Fitting an antibody to a Nostocales chromosome segregation ATPase

The surface this antibody covers, on a chromosome segregation ATPase from Nostocales, is a patchwork of helices, strands and a proline-rich loop. Much of it is hydrophobic, with polar and charged side chains set among the greasy ones.

The target sequence, possibly a single domain of the protein: MPDTSTLEPLQNMPPLQQDEPSFPLPTTGNWYLLNVRSKKRESFLKYLNLAIAQHNLQEVILEVQIPQDKVYEDIVLVNLSNFNIANSELKKVEHFQSIQRKPLSLQQVSRMIRTE

The starting antibody Fv: VH: QVQLVESGGGVVRPGRSLRLSCAASGFTFYTHAMNWVRQAPGKGLEWVAYISNIPIYLYYRDSVKGRFTISRDDSKNTLYLQMNSLRTEDTAVYYCARTSLLFTPESVSSRVMDVWGLGTTVTVSS VL: DIVMTQSPLSLSVTPGEPASISCRSSQSLLYNGRYNFLDWYLQKPGHSPQLLIYLASNRFSGVPDRFSGSGSGTEYTLKISRVEAEDVGVYYCMQSYQLRYTFGQGTKLEIK

Backbone model:
Amino acid sequence: MPDTSTLEPLQNMPPLQQDEPSFPLPTTGNWYLLNVRSKKRESFLKYLNLAIAQHNLQEVILEVQIPQDKVYEDIVLVNLSNFNIANSELKKVEHFQSIQRKPLSLQQVSRMIRTE
Amino acid sequence: QVQLVESGGGVVRPGRSLRLSCAASGFTFYTHAMNWVRQAPGKGLEWVAYISNIPIYLYYRDSVKGRFTISRDDSKNTLYLQMNSLRTEDTAVYYCARTSLLFTPESVSSRVMDVWGLGTTVTVSS
Amino acid sequence: DIVMTQSPLSLSVTPGEPASISCRSSQSLLYNGRYNFLDWYLQKPGHSPQLLIYLASNRFSGVPDRFSGSGSGTEYTLKISRVEAEDVGVYYCMQSYQLRYTFGQGTKLEIK
Repeated sequence: MPDTSTLEPLQNMPPLQQDEPSFPLPTTGNWYLLNVRSKKRESFLKYLNLAIAQHNLQEVILEVQIPQDKVYEDIVLVNLSNFNIANSELKKVEHFQSIQRKPLSLQQVSRMIRTE
Repeated sequence: QVQLVESGGGVVRPGRSLRLSCAASGFTFYTHAMNWVRQAPGKGLEWVAYISNIPIYLYYRDSVKGRFTISRDDSKNTLYLQMNSLRTEDTAVYYCARTSLLFTPESVSSRVMDVWGLGTTVTVSS
Repeated sequence: DIVMTQSPLSLSVTPGEPASISCRSSQSLLYNGRYNFLDWYLQKPGHSPQLLIYLASNRFSGVPDRFSGSGSGTEYTLKISRVEAEDVGVYYCMQSYQLRYTFGQGTKLEIK
């Protein structure tokens, strides 16, 4: 019979948590335009990913996309289920600058994400 | 220019391990979910694993859960599949595939596997 | 898991004639009463798969208009109005309704 007495509990691990979502559903929140500090978009997204994991924001920040056109190099598109909760958490993320409260139309998002 | 290139396949005996890599180029890797899909010789396609990026989620087909681990290193634009306790039924060509968000003319969004690599072959035999 | 069943599993067609491939799912892929999460892929001989149709009926970029998809709920069809030699390969439906994603068995299309 194998000896399991030497198994150690997980310590000092980041919160792994939340049950896996059952399924990736189509993204159903609203899309918002988020401005980041100049030339800091990649860093912002790394900090955002950490914040989402650390604060369990997966049900609030449903998807993140970036536009392909260089004119939007400091823009991030976020799909949110609850703007007020997301805004309060997004303001804490390093290099966050602002987020527009009025959601983008899907036509606007489609044009910004498409590449040619 | 958008390209996915798998590597790390080979011939191993059952019970051994392999690590597959998928190098991505020509697109912004860290905003795309990624998949592994396999195809046994003369057989159909079989989805294996999925990893999102932001937010991070992992999913596996039941037959590989606990044996395979999907991961990504966004600083290297690379997707990985660690395959442990390999079985003969794991013999297949393994493809990596990028997930992209597409919109219909009615602006309804869907997630699809729009870019696939060329595949790397894994053979598990005694 | 959602089981995807294709028919026929093999199809031999004279160039210029139509072809039709059916796909059935073990549960509805209809989301929110409007959207059918069923995609079609083609794998040409010696190649990796390529996307043809998404959300049952939408052609992916670069796909010729002789390809069309239809269906809803549990029954879906891919049609090729006039088969060309370049259309040979194996066609797969896949449900994208939920992870874990599942493919049909494939339909091999050949030229007579």

Antibody residues carry HC or LC for the heavy or light chain, and unprefixed residues belong to the target. Numbering runs sequentially along each chain rather than following an antibody scheme. Nothing here is measured in a lab: every structure and every effect is a computed prediction.

1. The first trial makes LC Q98W in CDR-L3, where the glutamine only grazes the target's Phe23. So, the variant versus the starting design: they are predicted to bind about the same. The tryptophan rests against Ser22 and Phe23, but covering more of this loop apparently adds little, and the edit is dropped.

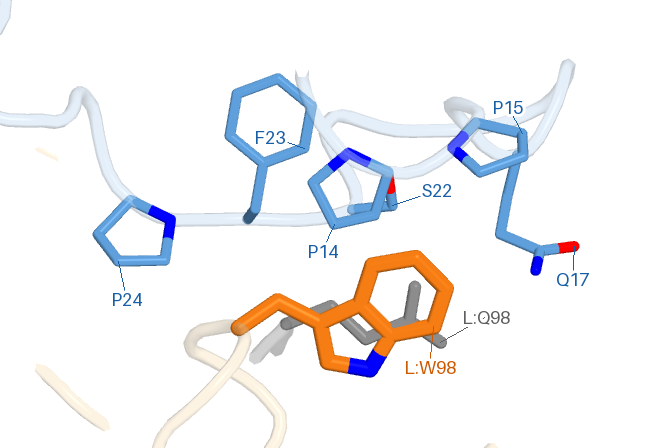
LC Q98W near target Ser22 and Phe23, with the old side chain gray, the new one orange and target residues blue. Only one of the repeated predictions is pictured each time, with dashes for its possible hydrogen bonds; the text goes by what most predictions agree on, which may be fewer bonds.

2. HC Y30N replaces a CDR-H1 tyrosine that lies against Leu45 in a target helix. The prediction for HC Y30N: a worse binder. The variant has no reliable modelled pose, so its contacts are unknown. A small, polar asparagine is plausibly a poor substitute for a ring beside leucine, and the tyrosine stays.

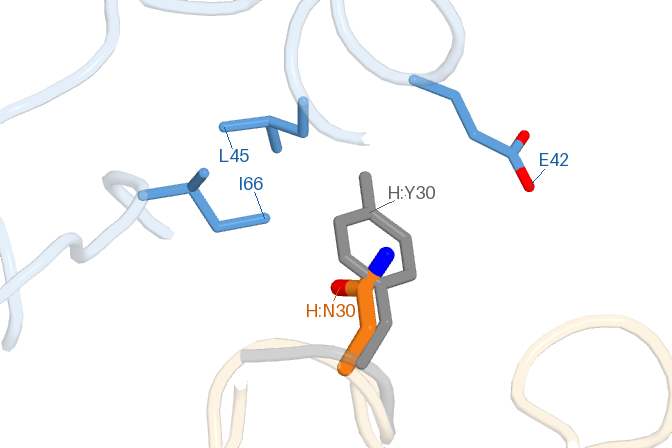
HC Y30N laid onto the earlier design's pose, with target Glu42, Leu45 and Ile66.

3. LC Y101V shrinks a CDR-L3 residue that has no lasting contact with the target. With this edit on the binder, predicted binding is about flat against the best design so far. Valine finds no steady partner either, which probably explains the indifference. The edit is left behind.

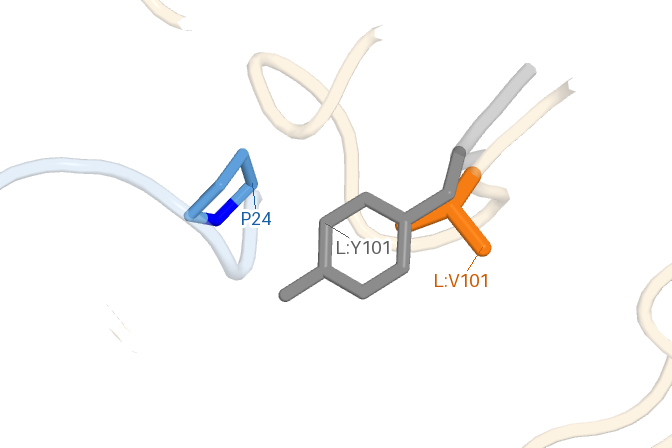
LC Y101V with target Pro24.

4. HC I56G + LC L99R removes a CDR-H2 side chain resting on Asn49 and puts a charge where a CDR-L3 leucine brushes Phe23. Where this pair is made, predicted affinity falls steeply, and neither edit is kept. No dependable pose emerges. Arginine may be unwelcome near the phenylalanine, or glycine may loosen this version of CDR-H2, but the trial cannot separate the two.

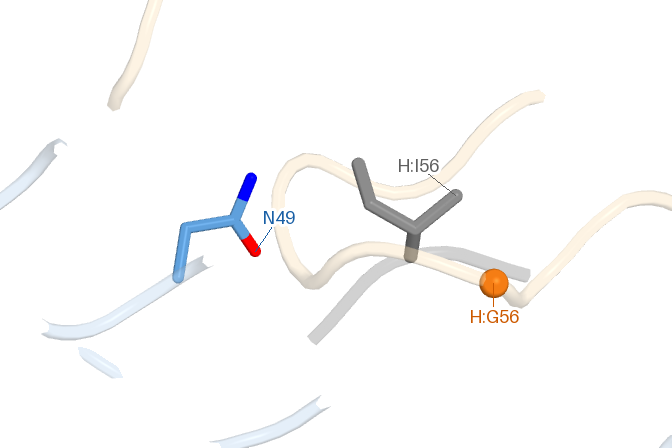
HC I56G laid onto the earlier design's pose, with target Asn49.

5. HC T31W + LC L99M enlarges a CDR-H1 threonine that touches Ile66 and swaps the leucine at the edge of Phe23. So, this variant versus the best design so far: expected binding is about equal. The tryptophan spreads across Ile66, Pro67 and Gln68, while the methionine holds no steady contact. The effects may be small or may cancel, and neither edit is adopted.

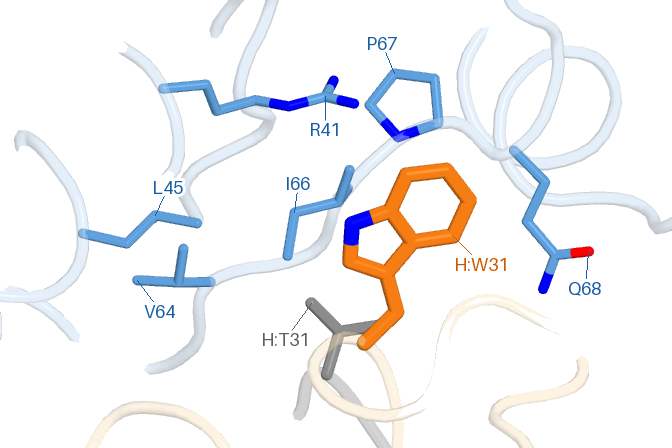
HC T31W with target Ile66, Pro67 and Gln68.

6. LC Y97F takes the hydroxyl off a CDR-L3 tyrosine with no consistent target partner. LC Y97F: essentially no change in predicted binding. The phenylalanine meets Pro26, and the HC Ile56 backbone gains a hydrogen bond to Asn49. Meanwhile HC Tyr59 leaves Pro21, and HC Leu101 leaves Trp31 and Glu63. This looks like an even trade, and the starting design stands.

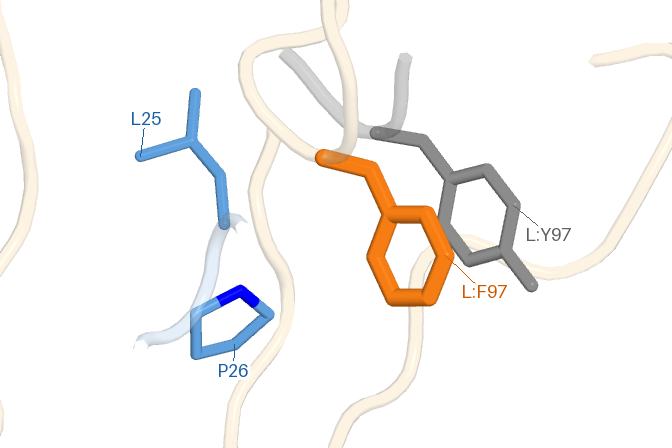
LC Y97F with target Leu25 and Pro26.

7. HC I54R + HC Y57Q changes two CDR-H2 residues: an isoleucine nestled against Leu45 and Val64, and a tyrosine lying on Gln58. With both on the binder, computed binding is far down against the best design so far. The pose is too uncertain to read. Charged and polar replacements probably suit this largely hydrophobic patch poorly, though neither edit can be blamed alone. Both are discarded.

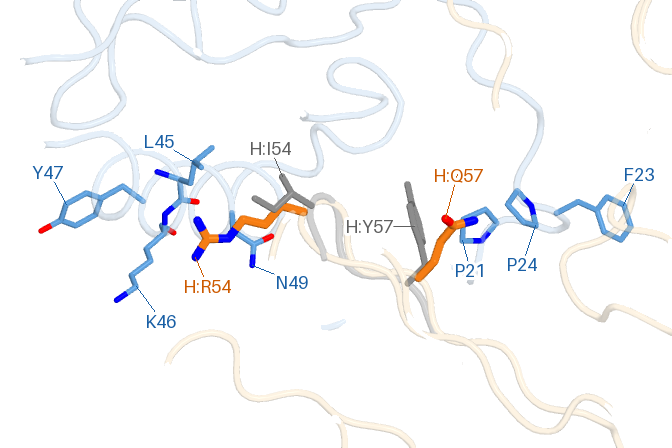
HC I54R + HC Y57Q laid onto the earlier design's pose, with target Pro21, Phe23, Leu45 and Asn49.

8. HC S107D puts an acid in CDR-H3, where serine touches Leu106 on a helix. Where this edit is made, predicted affinity climbs, and it is carried forward. Aspartate keeps Leu106 and also reaches Gln107, while over in CDR-H2, HC Asn53 gains backbone and side-chain hydrogen bonds to Asn49. No salt bridge appears, so the benefit may come from longer reach and a small shift in how the antibody sits.

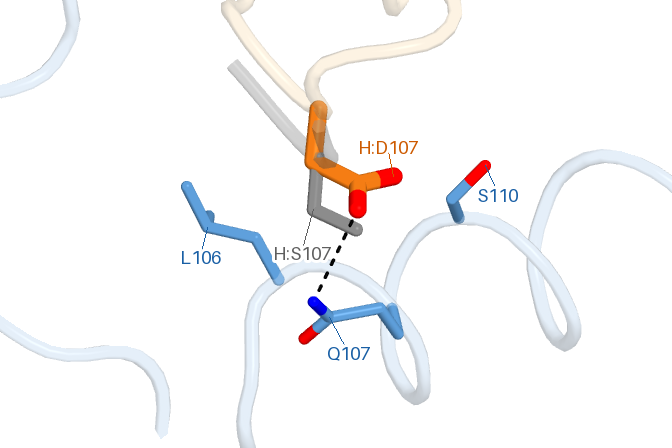
HC S107D with target Leu106, Gln107 and Ser110.

9. HC N53L exchanges that asparagine, hydrogen-bonded to Asn49, for a hydrophobic residue of similar size. So, the variant versus the best design so far: it is predicted to bind more weakly. Leucine settles on Val64 instead, and HC Leu101 loses Glu63. HC Pro55 and HC Ile56 pick up Leu16, and the latter's backbone bonds to Asn49. These gains seem not to repay the lost polar contacts, so asparagine stays.

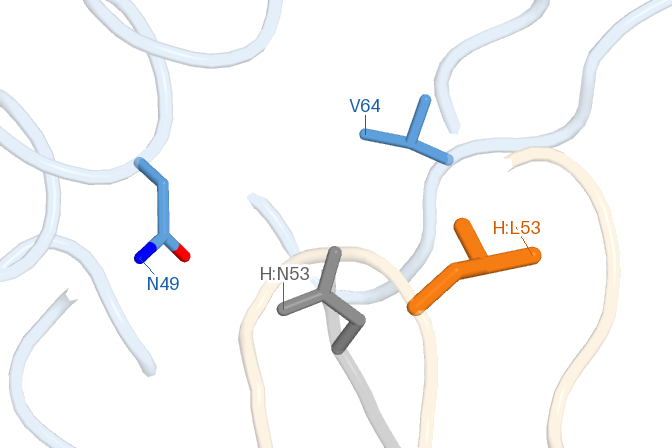
HC N53L with target Asn49 and Val64.

10. HC P55L + HC S109Y replaces a CDR-H2 proline resting on Gln58 and a CDR-H3 serine that skims Pro26 and Thr27. The prediction for the pair: a better binder, so both edits are kept. HC Leu55 fits against Ile52, Ile61, Glu63 and Val64. HC Tyr109 lies against Thr27, Trp31 and Leu106, and hydrogen-bonds to Thr27 and Glu63. Neighbours adjust too: HC Asn53 bonds to the Val64 backbone and HC Ile54 reaches Ile66, while CDR-H1 gives up contacts with Leu45 and Ile66. Both larger side chains plausibly fill unused space, but their shares of the gain are unknown.

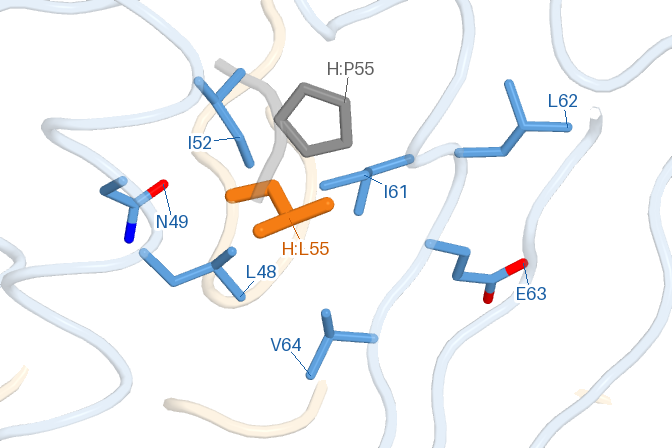
HC P55L with target Ile52, Ile61, Glu63 and Val64.

11. HC R111F alters a CDR-H3 arginine that leans on Phe23, hydrogen-bonds to Thr27 and the Pro24 backbone, and forms a salt bridge with Glu63. With this edit on the binder, predicted binding is sharply down against the best design so far. Phenylalanine touches Pro26 and Glu63 but supplies neither charge nor hydrogen bonds, and HC Tyr109 also loses its bond to Glu63. Covering an acid while removing its partners is probably costly. Arginine is retained.

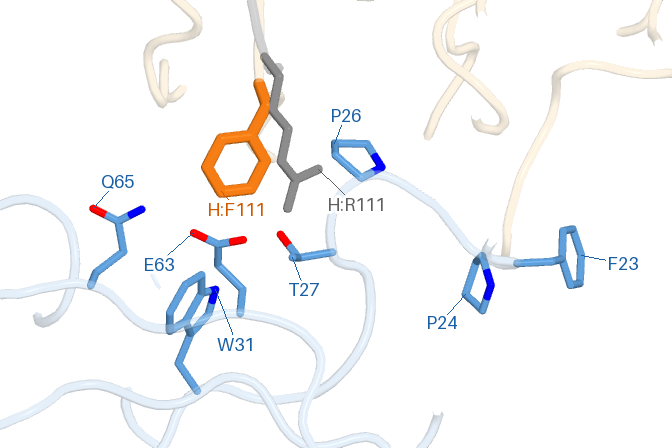
HC R111F with target Phe23, Pro24, Pro26, Thr27 and Glu63.

12. LC F37Y + LC Y97R changes two rings that sit against Pro26, one in CDR-L1 and one in CDR-L3. LC Tyr97 now also shares a backbone hydrogen bond with Leu25. Where these edits are made, modelled affinity slips, and both are dropped. LC Tyr37 still meets Pro26, whereas LC Arg97 leaves it and adds a bond to the Leu25 backbone. HC Leu58 also loses Pro15. The proline may prefer an aromatic neighbour at LC 97, though the added hydroxyl at LC 37 could also matter.

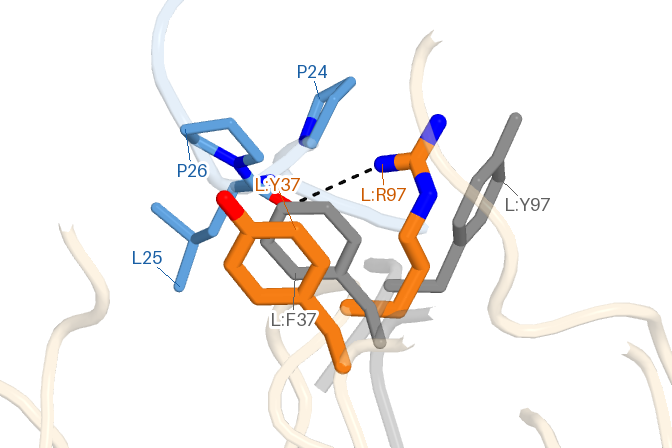
LC F37Y + LC Y97R with target Pro24, Leu25 and Pro26.

13. HC I56G removes the CDR-H2 isoleucine side chain, which at this point only brushes Leu16. So, the variant versus the best design so far: it is predicted to bind tighter, and the edit is kept. Glycine has no steady contact itself, but HC Tyr30 and HC Thr31 gain Ile66, and HC Tyr59 bonds to the Pro21 backbone. Its flexibility may let the surrounding loops settle. This casts suspicion on LC L99R in trial 4, although the design has changed since then.

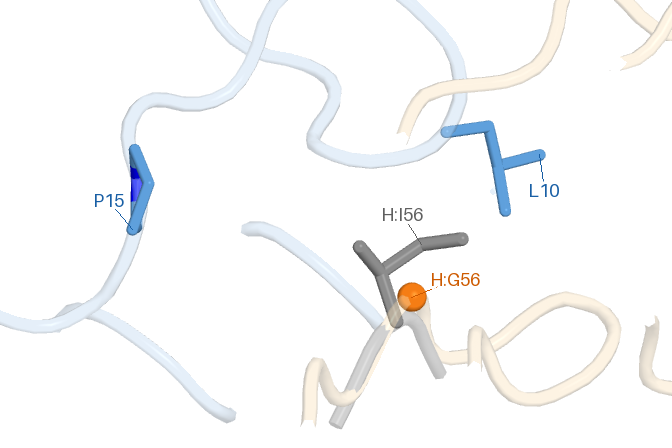
HC I56G with target Leu10 and Pro15.

14. HC Y57G removes the neighbouring tyrosine, which touches Pro21, Ile52 and Gln58 and hydrogen-bonds to the Ile61 backbone. HC Y57G: a far worse binder by prediction, so tyrosine stays. Glycine replaces none of these contacts, and HC Tyr59 and HC Tyr60 lose interactions around Glu20 and Pro21, despite some CDR-H3 gains at Leu25 and Thr27. The ring probably braces CDR-H2 between the target's helix and loops.

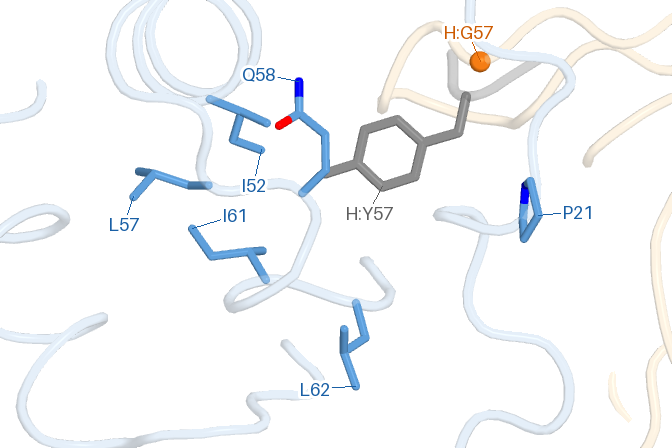
HC Y57G with target Pro21, Ile52, Gln58 and Ile61.

15. HC Y109G strips away the CDR-H3 ring that contacts Pro26, Trp31 and Leu106 and hydrogen-bonds to Glu63. With this edit on the binder, expected binding is far below the best design so far, and it is rejected. Glycine merely grazes Leu106, and hydrogen bonds from other residues to Glu20, Pro21 and Pro24 disappear. The tyrosine appears to be an anchor linking loop, strand and helix.

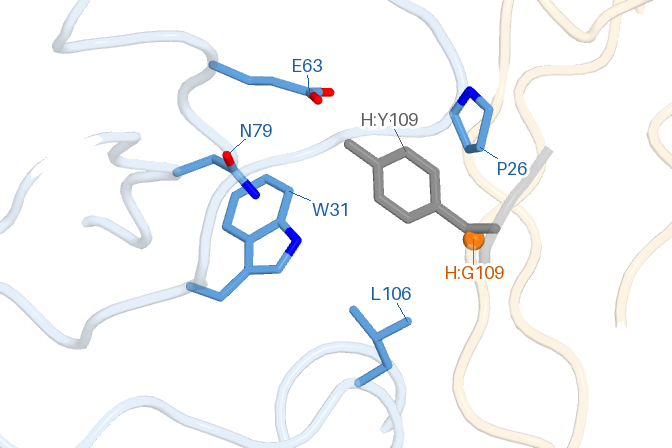
HC Y109G with target Pro26, Trp31, Glu63 and Leu106.

The best design overall comes from trial 13. It carries HC P55L + HC I56G + HC S107D + HC S109Y, leaves the light chain unchanged, and is predicted to bind far better than the start, with a confidently modelled interface.

Its sequence: VH: QVQLVESGGGVVRPGRSLRLSCAASGFTFYTHAMNWVRQAPGKGLEWVAYISNILGYLYYRDSVKGRFTISRDDSKNTLYLQMNSLRTEDTAVYYCARTSLLFTPEDVYSRVMDVWGLGTTVTVSS VL: DIVMTQSPLSLSVTPGEPASISCRSSQSLLYNGRYNFLDWYLQKPGHSPQLLIYLASNRFSGVPDRFSGSGSGTEYTLKISRVEAEDVGVYYCMQSYQLRYTFGQGTKLEIK

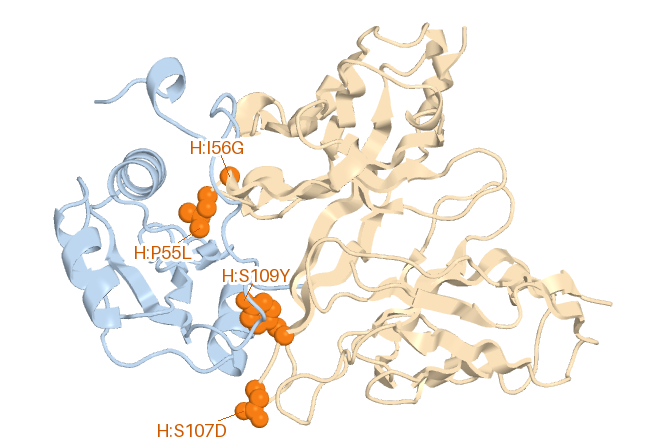
The whole final complex, with the target pale blue, the binder pale orange and the side chains that differ from the start as orange spheres.

What does this target want? The predictions favor side chains that combine packing with polar bonds: tyrosine at HC 57 beside Ile52 and the Ile61 backbone, tyrosine at HC 109 across Trp31 and Leu106, and arginine at HC 111, which joins HC Tyr109 in partnering Glu63. Replacing any of these alone brings a large predicted loss.

Around them, the predictions favor a hydrogen-bonding asparagine at HC 53, tyrosine at HC 30, aspartate at HC 107 and, with the other kept edits present, glycine at HC 56. Aliphatic residues at HC 54 and HC 55 appear to suit the patch around Val64, though that evidence comes from paired edits. HC Phe103 covers the helix from Leu106 to Ile113 in the model but is untested.

The changes to avoid are shrinking the anchoring tyrosines, swapping the polar partners of Glu63 or Asn49 for hydrophobic residues and, more tentatively, putting arginine against hydrophobic surface. Extra bulk at HC 31 or LC 98 adds contact without a clear predicted benefit.